A nanobody against an ArsR family regulator

The surface covered by this nanobody ran along an extended stretch near the target's N-terminus and onto a neighbouring patch of strands and helix ends, where small and nonpolar side chains lay among arginines and glutamates. The target was an ArsR family transcriptional regulator from Myxococcales, possibly one domain of the full protein. All structures and outcomes described here were computed, with each modelled complex judged at its interface, and none was measured.

Target sequence: MAARNTQAALTARQFQAVAKALSDPRRMALLESIGSQREYSCQKLCSEAGVTKGTVSHHVRELMRAGLIEERKEGQYAFYEVRREVLAAYAAELMRRVARVG

Starting nanobody: EVQLLESGGGLVQAGDSLRLSCAASGRTSSLRFTGWFRQAPGKEREFVAAIDLKHEVMYYADSVKGRFTISRDNAKNTVYLQMNSLKPEDTAIYYCAAIGRRYTRITSFIENPDYWGQGTQVTVSS

A model of the two together, with the target as the first chain:
Amino acid sequence: MAARNTQAALTARQFQAVAKALSDPRRMALLESIGSQREYSCQKLCSEAGVTKGTVSHHVRELMRAGLIEERKEGQYAFYEVRREVLAAYAAELMRRVARVG
Amino acid sequence: EVQLLESGGGLVQAGDSLRLSCAASGRTSSLRFTGWFRQAPGKEREFVAAIDLKHEVMYYADSVKGRFTISRDNAKNTVYLQMNSLKPEDTAIYYCAAIGRRYTRITSFIENPDYWGQGTQVTVSS
């Protein structure tokens, strides 16, 4: 697949946006839940989080703004998936900035 | 619609740098990805690099990662490809391409962009 031979990278601005999105423990937990499956429904997130649709929508919107998840709609239902290449690029950039020797 | 105009191609020596520009006009707010493909003589066109205009995530083919950098100037609706450490194998016609916002995945751009430029020749002599 052409995508397998493709590597993602983040701008400095996007790097900071990801860091901010991950700083909230509730938002991190939602990201972990979404990442546990290929696709994850909004209804399932609400029921598992024990919170309102409004609260879930806020955190999901923050994750989408950072580019960490994408939404796909089928009729009335929303599904989310993690953009794993963005997460990988964030981890690599973090290591490049602060864990390099020399 | 969207029109894409490339510039910056030319003849250079191995090891040199070049910067390609792709100026977009028309309904540019409708775009999700803009990027570059190339086609060498006798070969199939291949993906080089793209930028996700919504999130500013850059994607690179393995063959150019570390040597090429894609960037944009949003105020001028222009995307750049900075090509450093050029090799004879980089010789090709370079095409700017773009895809609309209804597509959210880079694989959609790689497989079937909506818009194409006319191409600009890059020739790298050994």
């Amino acid at each position: 697949m052409a995508a397998r031979n493709t590597q993602a990278a983040l701008t400095a601005r996007q790097f900071q946006a990801v860091a901010k999105a991950l700083s909230d423990p509730r938002r991190m937990a939602l990201l972990e839940s979404i990442g546990s499956q290929r696709e994850y429904s909004c209804q399932k997130l609400c029921s598992e989080a024990g919170v309102t649709k409004g609260t879930v929508s806020h955190h999901v919107r923050e994750l989408m703004r950072a580019g960490l998840i994408e939404e796909r709609k089928e009729g009335q239902y929303a599904f989310y998936e993690v953009r794993r290449e963005v997460l990988a690029a964030y981890a690599a950039e973090l290591m490049r900035r602060v864990a390099r020797v020399g | 619609e969207v029109q894409l105009l490339e510039s910056g191609g030319g003849l250079v020596q191995a090891g040199d740098s070049l910067r390609l520009s792709c100026a977009a006009s028309g309904r540019t707010s409708s775009l999700r990805f803009t990027g570059w493909f190339r086609q060498a003589p006798g070969k199939e066109r291949e993906f080089v690099a793209a930028i996700d205009l919504k999130h500013e995530v850059m994607y690179y083919a393995d063959s150019v990662k570390g040597r090429f950098t894609i960037s944009r100037d949003n105020a001028k609706n222009t995307v750049y490809l900075q090509m450093n450490s050029l090799k004879p194998e980089d010789t090709a016609i370079y095409y700017c391409a773009a895809i609309g916002r209804r597509y959210t995945r880079i694989t959609s751009f790689i497989e079937n962009p909506d818009y194409w430029g006319q191409g600009t020749q890059v020739t790298v002599s050994s």

Residues are numbered sequentially along each chain, without an antibody numbering scheme. Every substitution was made in the nanobody, and each candidate was compared with the working design, the best one up to that point.

The first candidate combined Phe33→Tyr in CDR1 with Val57→Thr in CDR2. Phe33 had no steady contact with the target, while Val57 rested against target Leu10 and Val86. Predicted affinity rose, and this became the working design. Tyr33 also lacked a steady partner, but Thr57 hydrogen-bonded to target Arg83. Threonine adds a hydroxyl to a valine-like shape, which may suit this partly polar site, although neither substitution was tested alone.

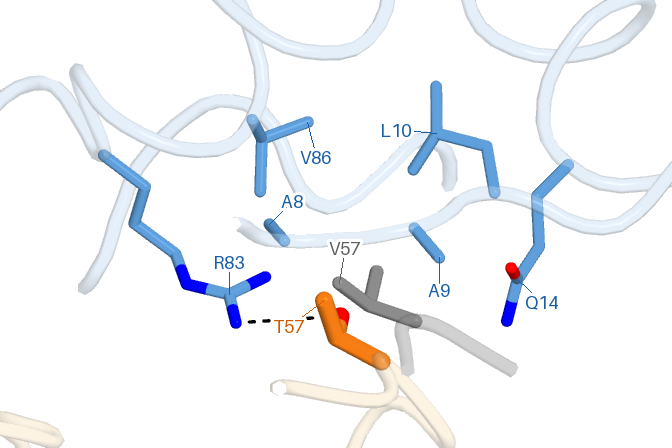
Val57→Thr near target Leu10, Gln14, Arg83 and Val86, with the old side chain gray, the new one orange and target residues blue. In every panel, a dashed line is a polar contact in that particular model; the text goes by what most predictions agree on, which may be fewer bonds.

Next came Asp52→Gly in CDR2 and Ile110→Val in CDR3. Asp52 had formed a salt bridge with target Arg83, and Ile110 had leaned on target Thr6. Predicted affinity was far lower, and no reliable pose emerged. Glycine removes the charge and valine shortens a packing side chain, so either could have contributed.

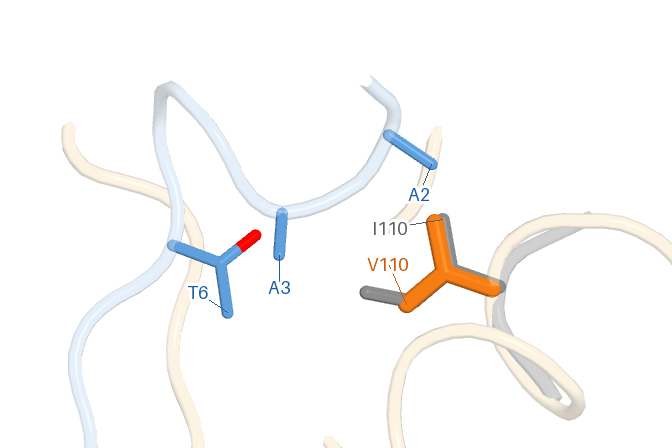
Ile110→Val, overlaid on the earlier pose, beside target Ala2, Ala3 and Thr6.

Arg32→Phe replaced a CDR1 residue that paired with target Glu70 while lying near the like charge of target Arg83. The candidate had much lower predicted affinity and could not be placed with confidence. The salt bridge, which phenylalanine cannot form, probably outweighed any repulsion.

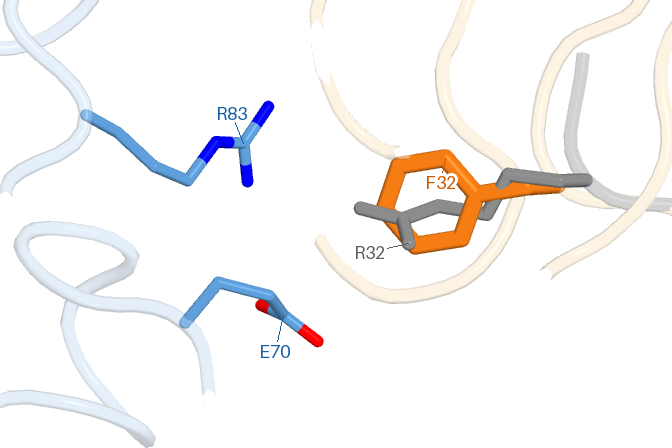
Arg32→Phe with target Glu70 and Arg83.

Tyr59→His altered a CDR2 residue that lay against target Thr6, Ala8 and Glu85 and hydrogen-bonded to target Arg83 and Glu85. Predicted affinity fell sharply, leaving the pose uncertain. Histidine is shorter and probably could not reproduce both the ring's packing and the hydroxyl's reach.

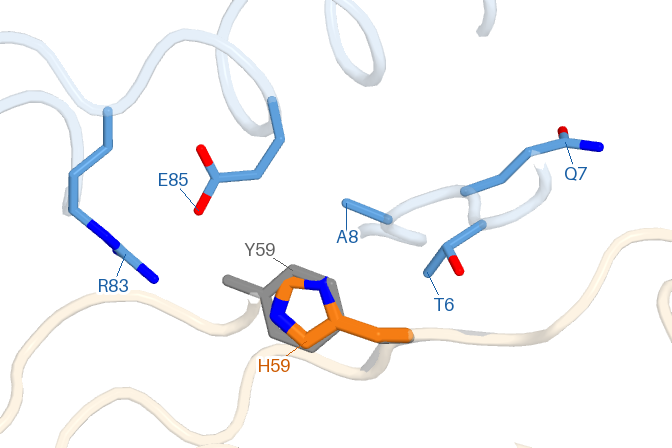
Tyr59→His, overlaid on the earlier pose, among target Thr6, Ala8, Arg83 and Glu85.

Another candidate joined Arg105→Tyr to Ile110→Val, both in CDR3. Arg105 had made a salt bridge with target Glu81, and Ile110 had touched target Thr6. The result was far lower predicted affinity, with no dependable model of the complex. Losing the charge pair was a plausible cause, but the shorter side chain at 110 may have shared the blame.

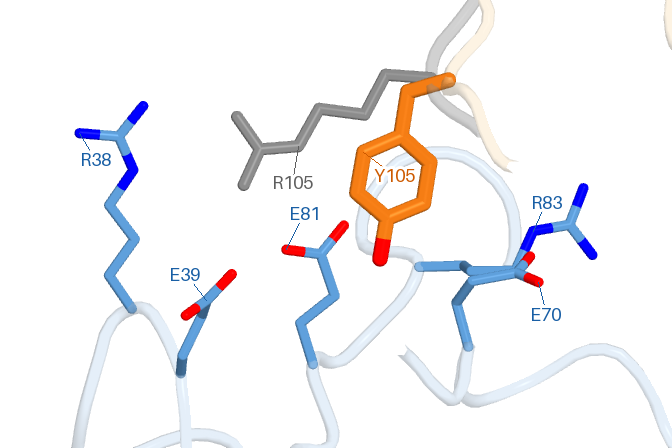
Arg105→Tyr, overlaid on the earlier pose, near target Arg38, Glu70 and Glu81.

Lys54→Arg was then tried with Tyr59→His. In the working design, Lys54 of CDR2 paired with target Glu70, and Tyr59 bridged the target's N-terminal stretch and its Arg83 and Glu85. Predicted affinity was much lower, and the binding mode was unresolved. Histidine alone had done as badly, so little could be learned about the charge-preserving arginine.

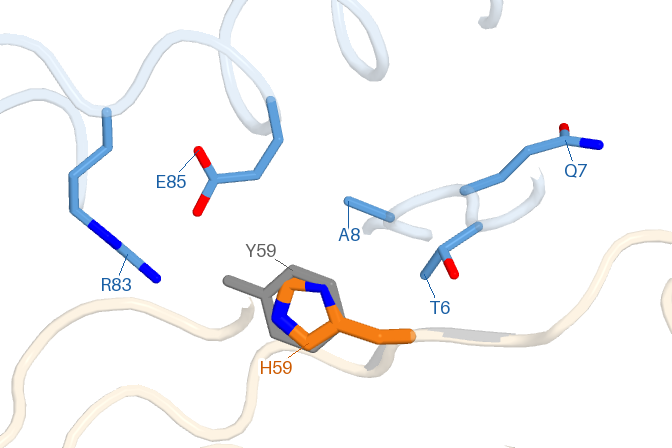
Tyr59→His, overlaid on the earlier pose, with target Thr6, Gln7, Ala8, Arg83 and Glu85.

Thr104→Lys and Thr107→Lys changed CDR3 residues that sat against target Glu70 and Ala3, respectively. A large drop in predicted affinity followed, without a trustworthy pose. Although a lysine might seem a good partner for glutamate, long charged chains may have fitted poorly where compact threonines had packed. Their separate effects remained unknown.

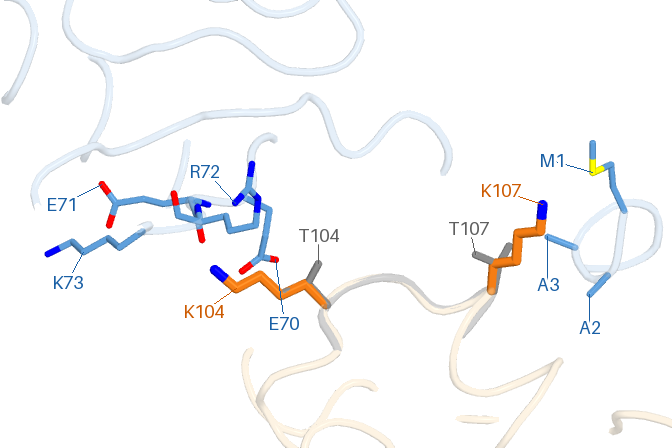
Thr104→Lys and Thr107→Lys, overlaid on the earlier pose, near target Ala3, Glu70, Arg72 and Lys73.

The next candidate carried Asp52→Glu and Met58→Leu in CDR2. Asp52 paired with target Arg83, while Met58 both packed against target Ala9 and shared a backbone hydrogen bond with it. Predicted affinity was higher, and both substitutions entered the working design. Glu52 kept the salt bridge, and Leu58 kept the Ala9 contacts while also reaching target Thr11. The nanobody's His55 gained a hydrogen bond to target Arg83, and its Tyr59 left target Thr6. A longer acid, a branched hydrophobic side chain or both may have improved the fit.

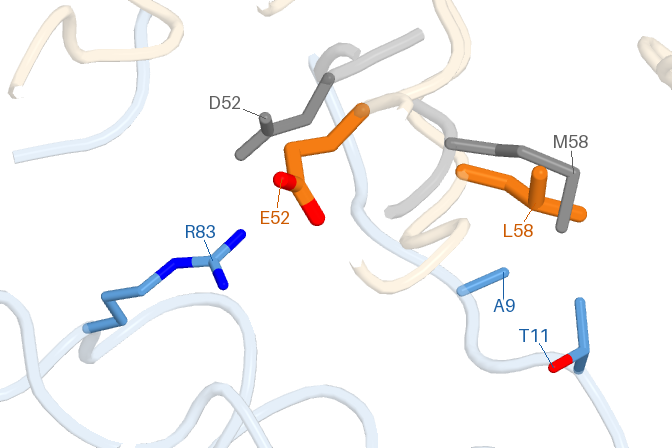
Met58→Leu and Asp52→Glu with target Ala9, Thr11 and Arg83.

Leu58→Gln put an amide in place of the side chain lying on target Ala9 and Thr11. Predicted affinity was far lower, and no convincing pose was found. The methyl groups of those target residues probably favored a nonpolar neighbour.

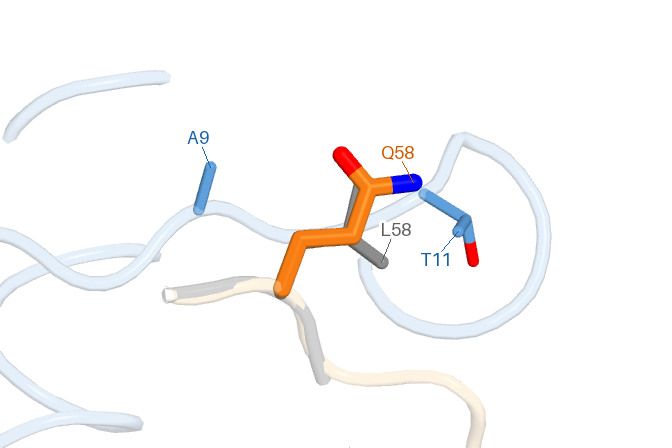
Leu58→Gln, overlaid on the earlier pose, beside target Ala9 and Thr11.

Thr57→Val was then combined with Leu58→Gln. Thr57 by now hydrogen-bonded to target Gln14 and Arg83, and Leu58 covered target Ala9 and Thr11. This candidate also had much lower predicted affinity. Val57 exchanged the hydrogen bonds for packing on target Leu10 and Val86, while Gln58 held target Ala9 but lost Thr11. Retaining the backbone bond to Ala9 was apparently not enough, and valine did not rescue the glutamine.

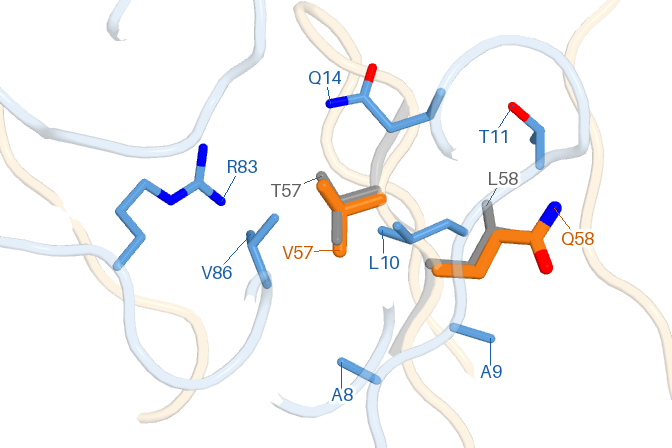
Thr57→Val and Leu58→Gln near target Ala9, Leu10, Thr11, Gln14, Arg83 and Val86.

Arg105→Tyr, tried by itself, replaced the partner of target Glu81. Predicted affinity was lower. Tyr105 only grazed target Glu70, suggesting that a neutral ring could not make up for the lost salt bridge. The decline was smaller than when Ile110→Val had accompanied it, though the working design had also changed since then.

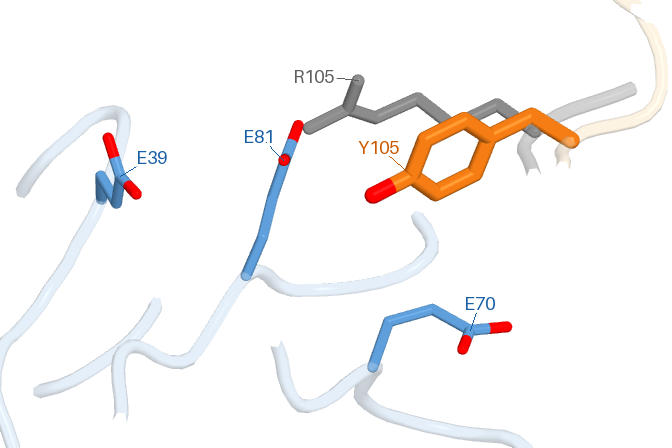
Arg105→Tyr with target Glu39, Glu70 and Glu81.

Tyr33→Arg changed a CDR1 residue that only brushed target Arg83. Predicted affinity increased, and the candidate became the working design. Arg33 lay near the like charge of target Arg83. Elsewhere in the nanobody, Glu56 gained packing on target Thr11, and Thr57 lost its hydrogen bond to target Arg83. These contacts did not readily explain the improvement.

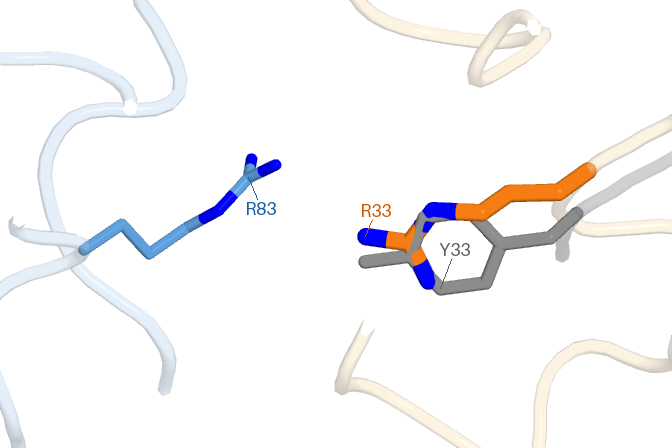
Tyr33→Arg beside target Arg83.

Arg32→Phe and Glu52→Asp together altered the salt-bridge partners of target Glu70 and Arg83, respectively. The pair lowered predicted affinity. Phe32 made no steady contact, whereas Asp52 still reached target Arg83, and the nanobody's Arg105 came near the like charge of target Arg38. The missing bridge to Glu70 was a likely cause, though the shorter acid may also have mattered.

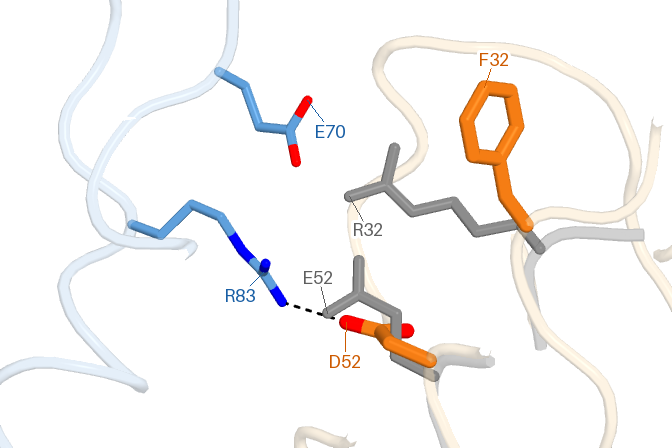
Arg32→Phe and Glu52→Asp with target Glu70 and Arg83.

Arg32→Phe was also paired with Ser108→Asp in CDR3. Arg32 had engaged target Glu70, while Ser108 had no lasting contact. Predicted affinity was again lower. Neither new residue found a steady partner, and the nanobody's Thr104 came away from target Glu70. Loss of the hold on that glutamate offered an explanation, but the effect of Asp108 was not isolated.

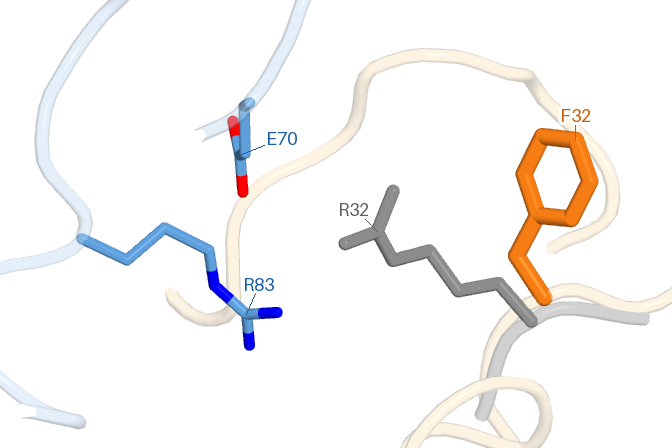
Arg32→Phe near target Glu70 and Arg83.

Thr57→Val and Leu58→Gln were revisited with Arg33 in place. Here Thr57 hydrogen-bonded to target Gln14, and Leu58 still lay on target Ala9 and Thr11. Predicted affinity dropped steeply. Val57 touched target Leu10, and Gln58 kept only its Ala9 contacts. The nanobody's Glu56 also lost target Thr11, and its His55 switched from target Arg83 to the backbone of target Arg65. Poorer coverage of Thr11 may again have been costly.

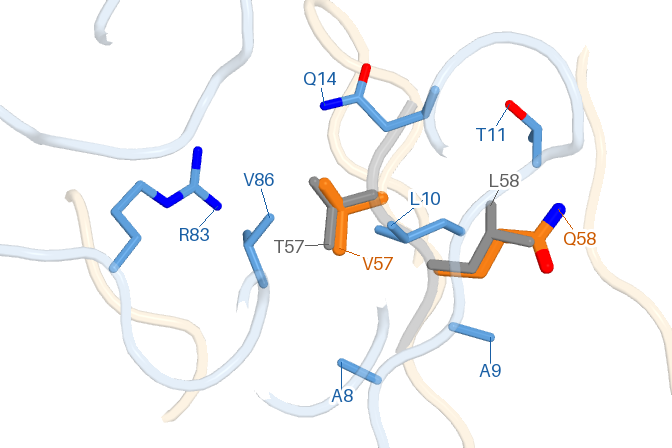
Thr57→Val and Leu58→Gln among target Ala9, Leu10, Thr11, Gln14 and Val86.

Glu52→Asp alone shortened the acid paired with target Arg83. The candidate had lower predicted affinity. Asp52 made no steady contact, and the nanobody's His55 lost its hydrogen bond to target Arg83. Aspartate had formed the salt bridge in other designs, so the extra methylene of glutamate probably made the pairing easier without being essential.

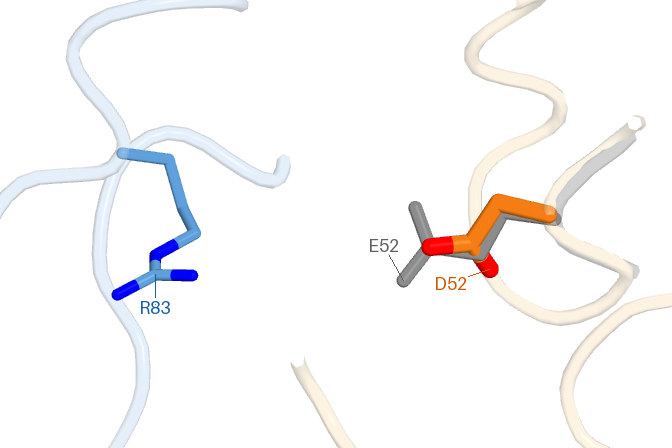
Glu52→Asp beside target Arg83.

Arg32→Phe was tried alone in this working design, where Arg32 still paired with target Glu70. Predicted affinity declined. Phe32 found no stable partner, and the nanobody's Thr104 and His55 lost their contacts with target Glu70 and Arg83, respectively. The arginine seemed to support neighbouring contacts as well as its own.

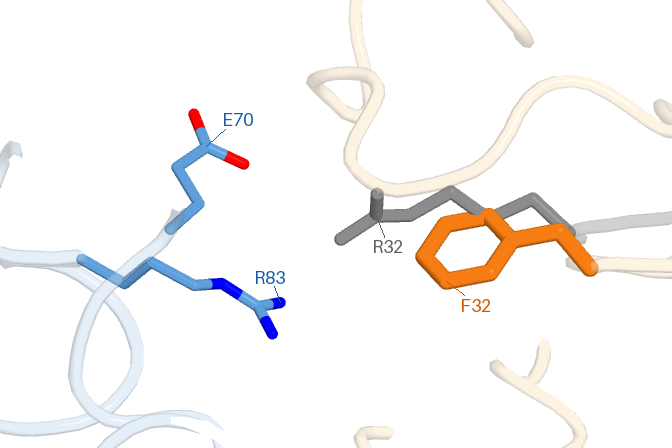
Arg32→Phe with target Glu70 and Arg83.

The best design overall was therefore the one produced by Tyr33→Arg. It differed from the start by Phe33→Arg, Asp52→Glu, Val57→Thr and Met58→Leu. Its predicted affinity was far higher than that of the starting nanobody, and its interface was modelled with moderate confidence.

Final nanobody: EVQLLESGGGLVQAGDSLRLSCAASGRTSSLRRTGWFRQAPGKEREFVAAIELKHETLYYADSVKGRFTISRDNAKNTVYLQMNSLKPEDTAIYYCAAIGRRYTRITSFIENPDYWGQGTQVTVSS

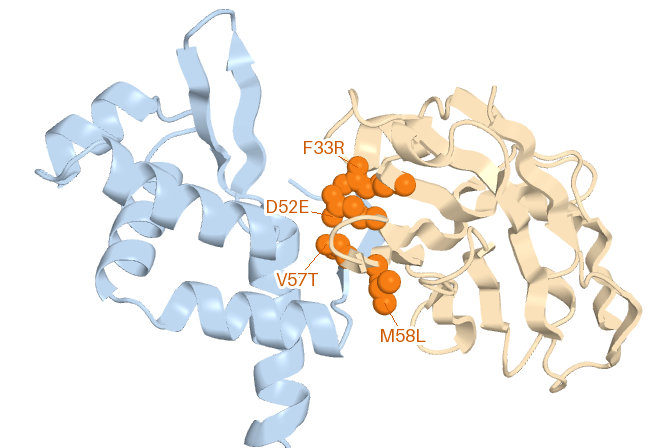
The whole final complex, with the target pale blue, the nanobody pale orange and side chains that differ from the start shown as orange spheres.

The predictions favored a binder that followed the target's N-terminal strand and complemented the charges beside it. Nanobody Leu58, Tyr60 and Asp62 made backbone hydrogen bonds to target Ala9, Gln7 and Asn5, respectively, and nanobody Glu56 paired with target Arg13, although positions 56, 60 and 62 were never varied. Binder position 58 did best with a nonpolar side chain over target Ala9 and Thr11, and position 59 with tyrosine reaching target Arg83 and Glu85. Arginines at 32 and 105 answered target Glu70 and Glu81, while glutamate at 52 suited target Arg83 better than aspartate. Arginine at 33 was favored for unclear reasons. Threonine at 57, bonded to target Gln14, was supported only by combined substitutions.

The changes to avoid, according to the predictions, were aromatic replacements for the salt-bridging arginines, glutamine at 58, histidine at 59 and lysines at 104 and 107 together. Glycine at 52 and valine at 110 were suspect, though neither was tested alone. An added contact was no guarantee of higher predicted affinity, since the binder's Tyr59 regained target Thr6 in several poorer candidates.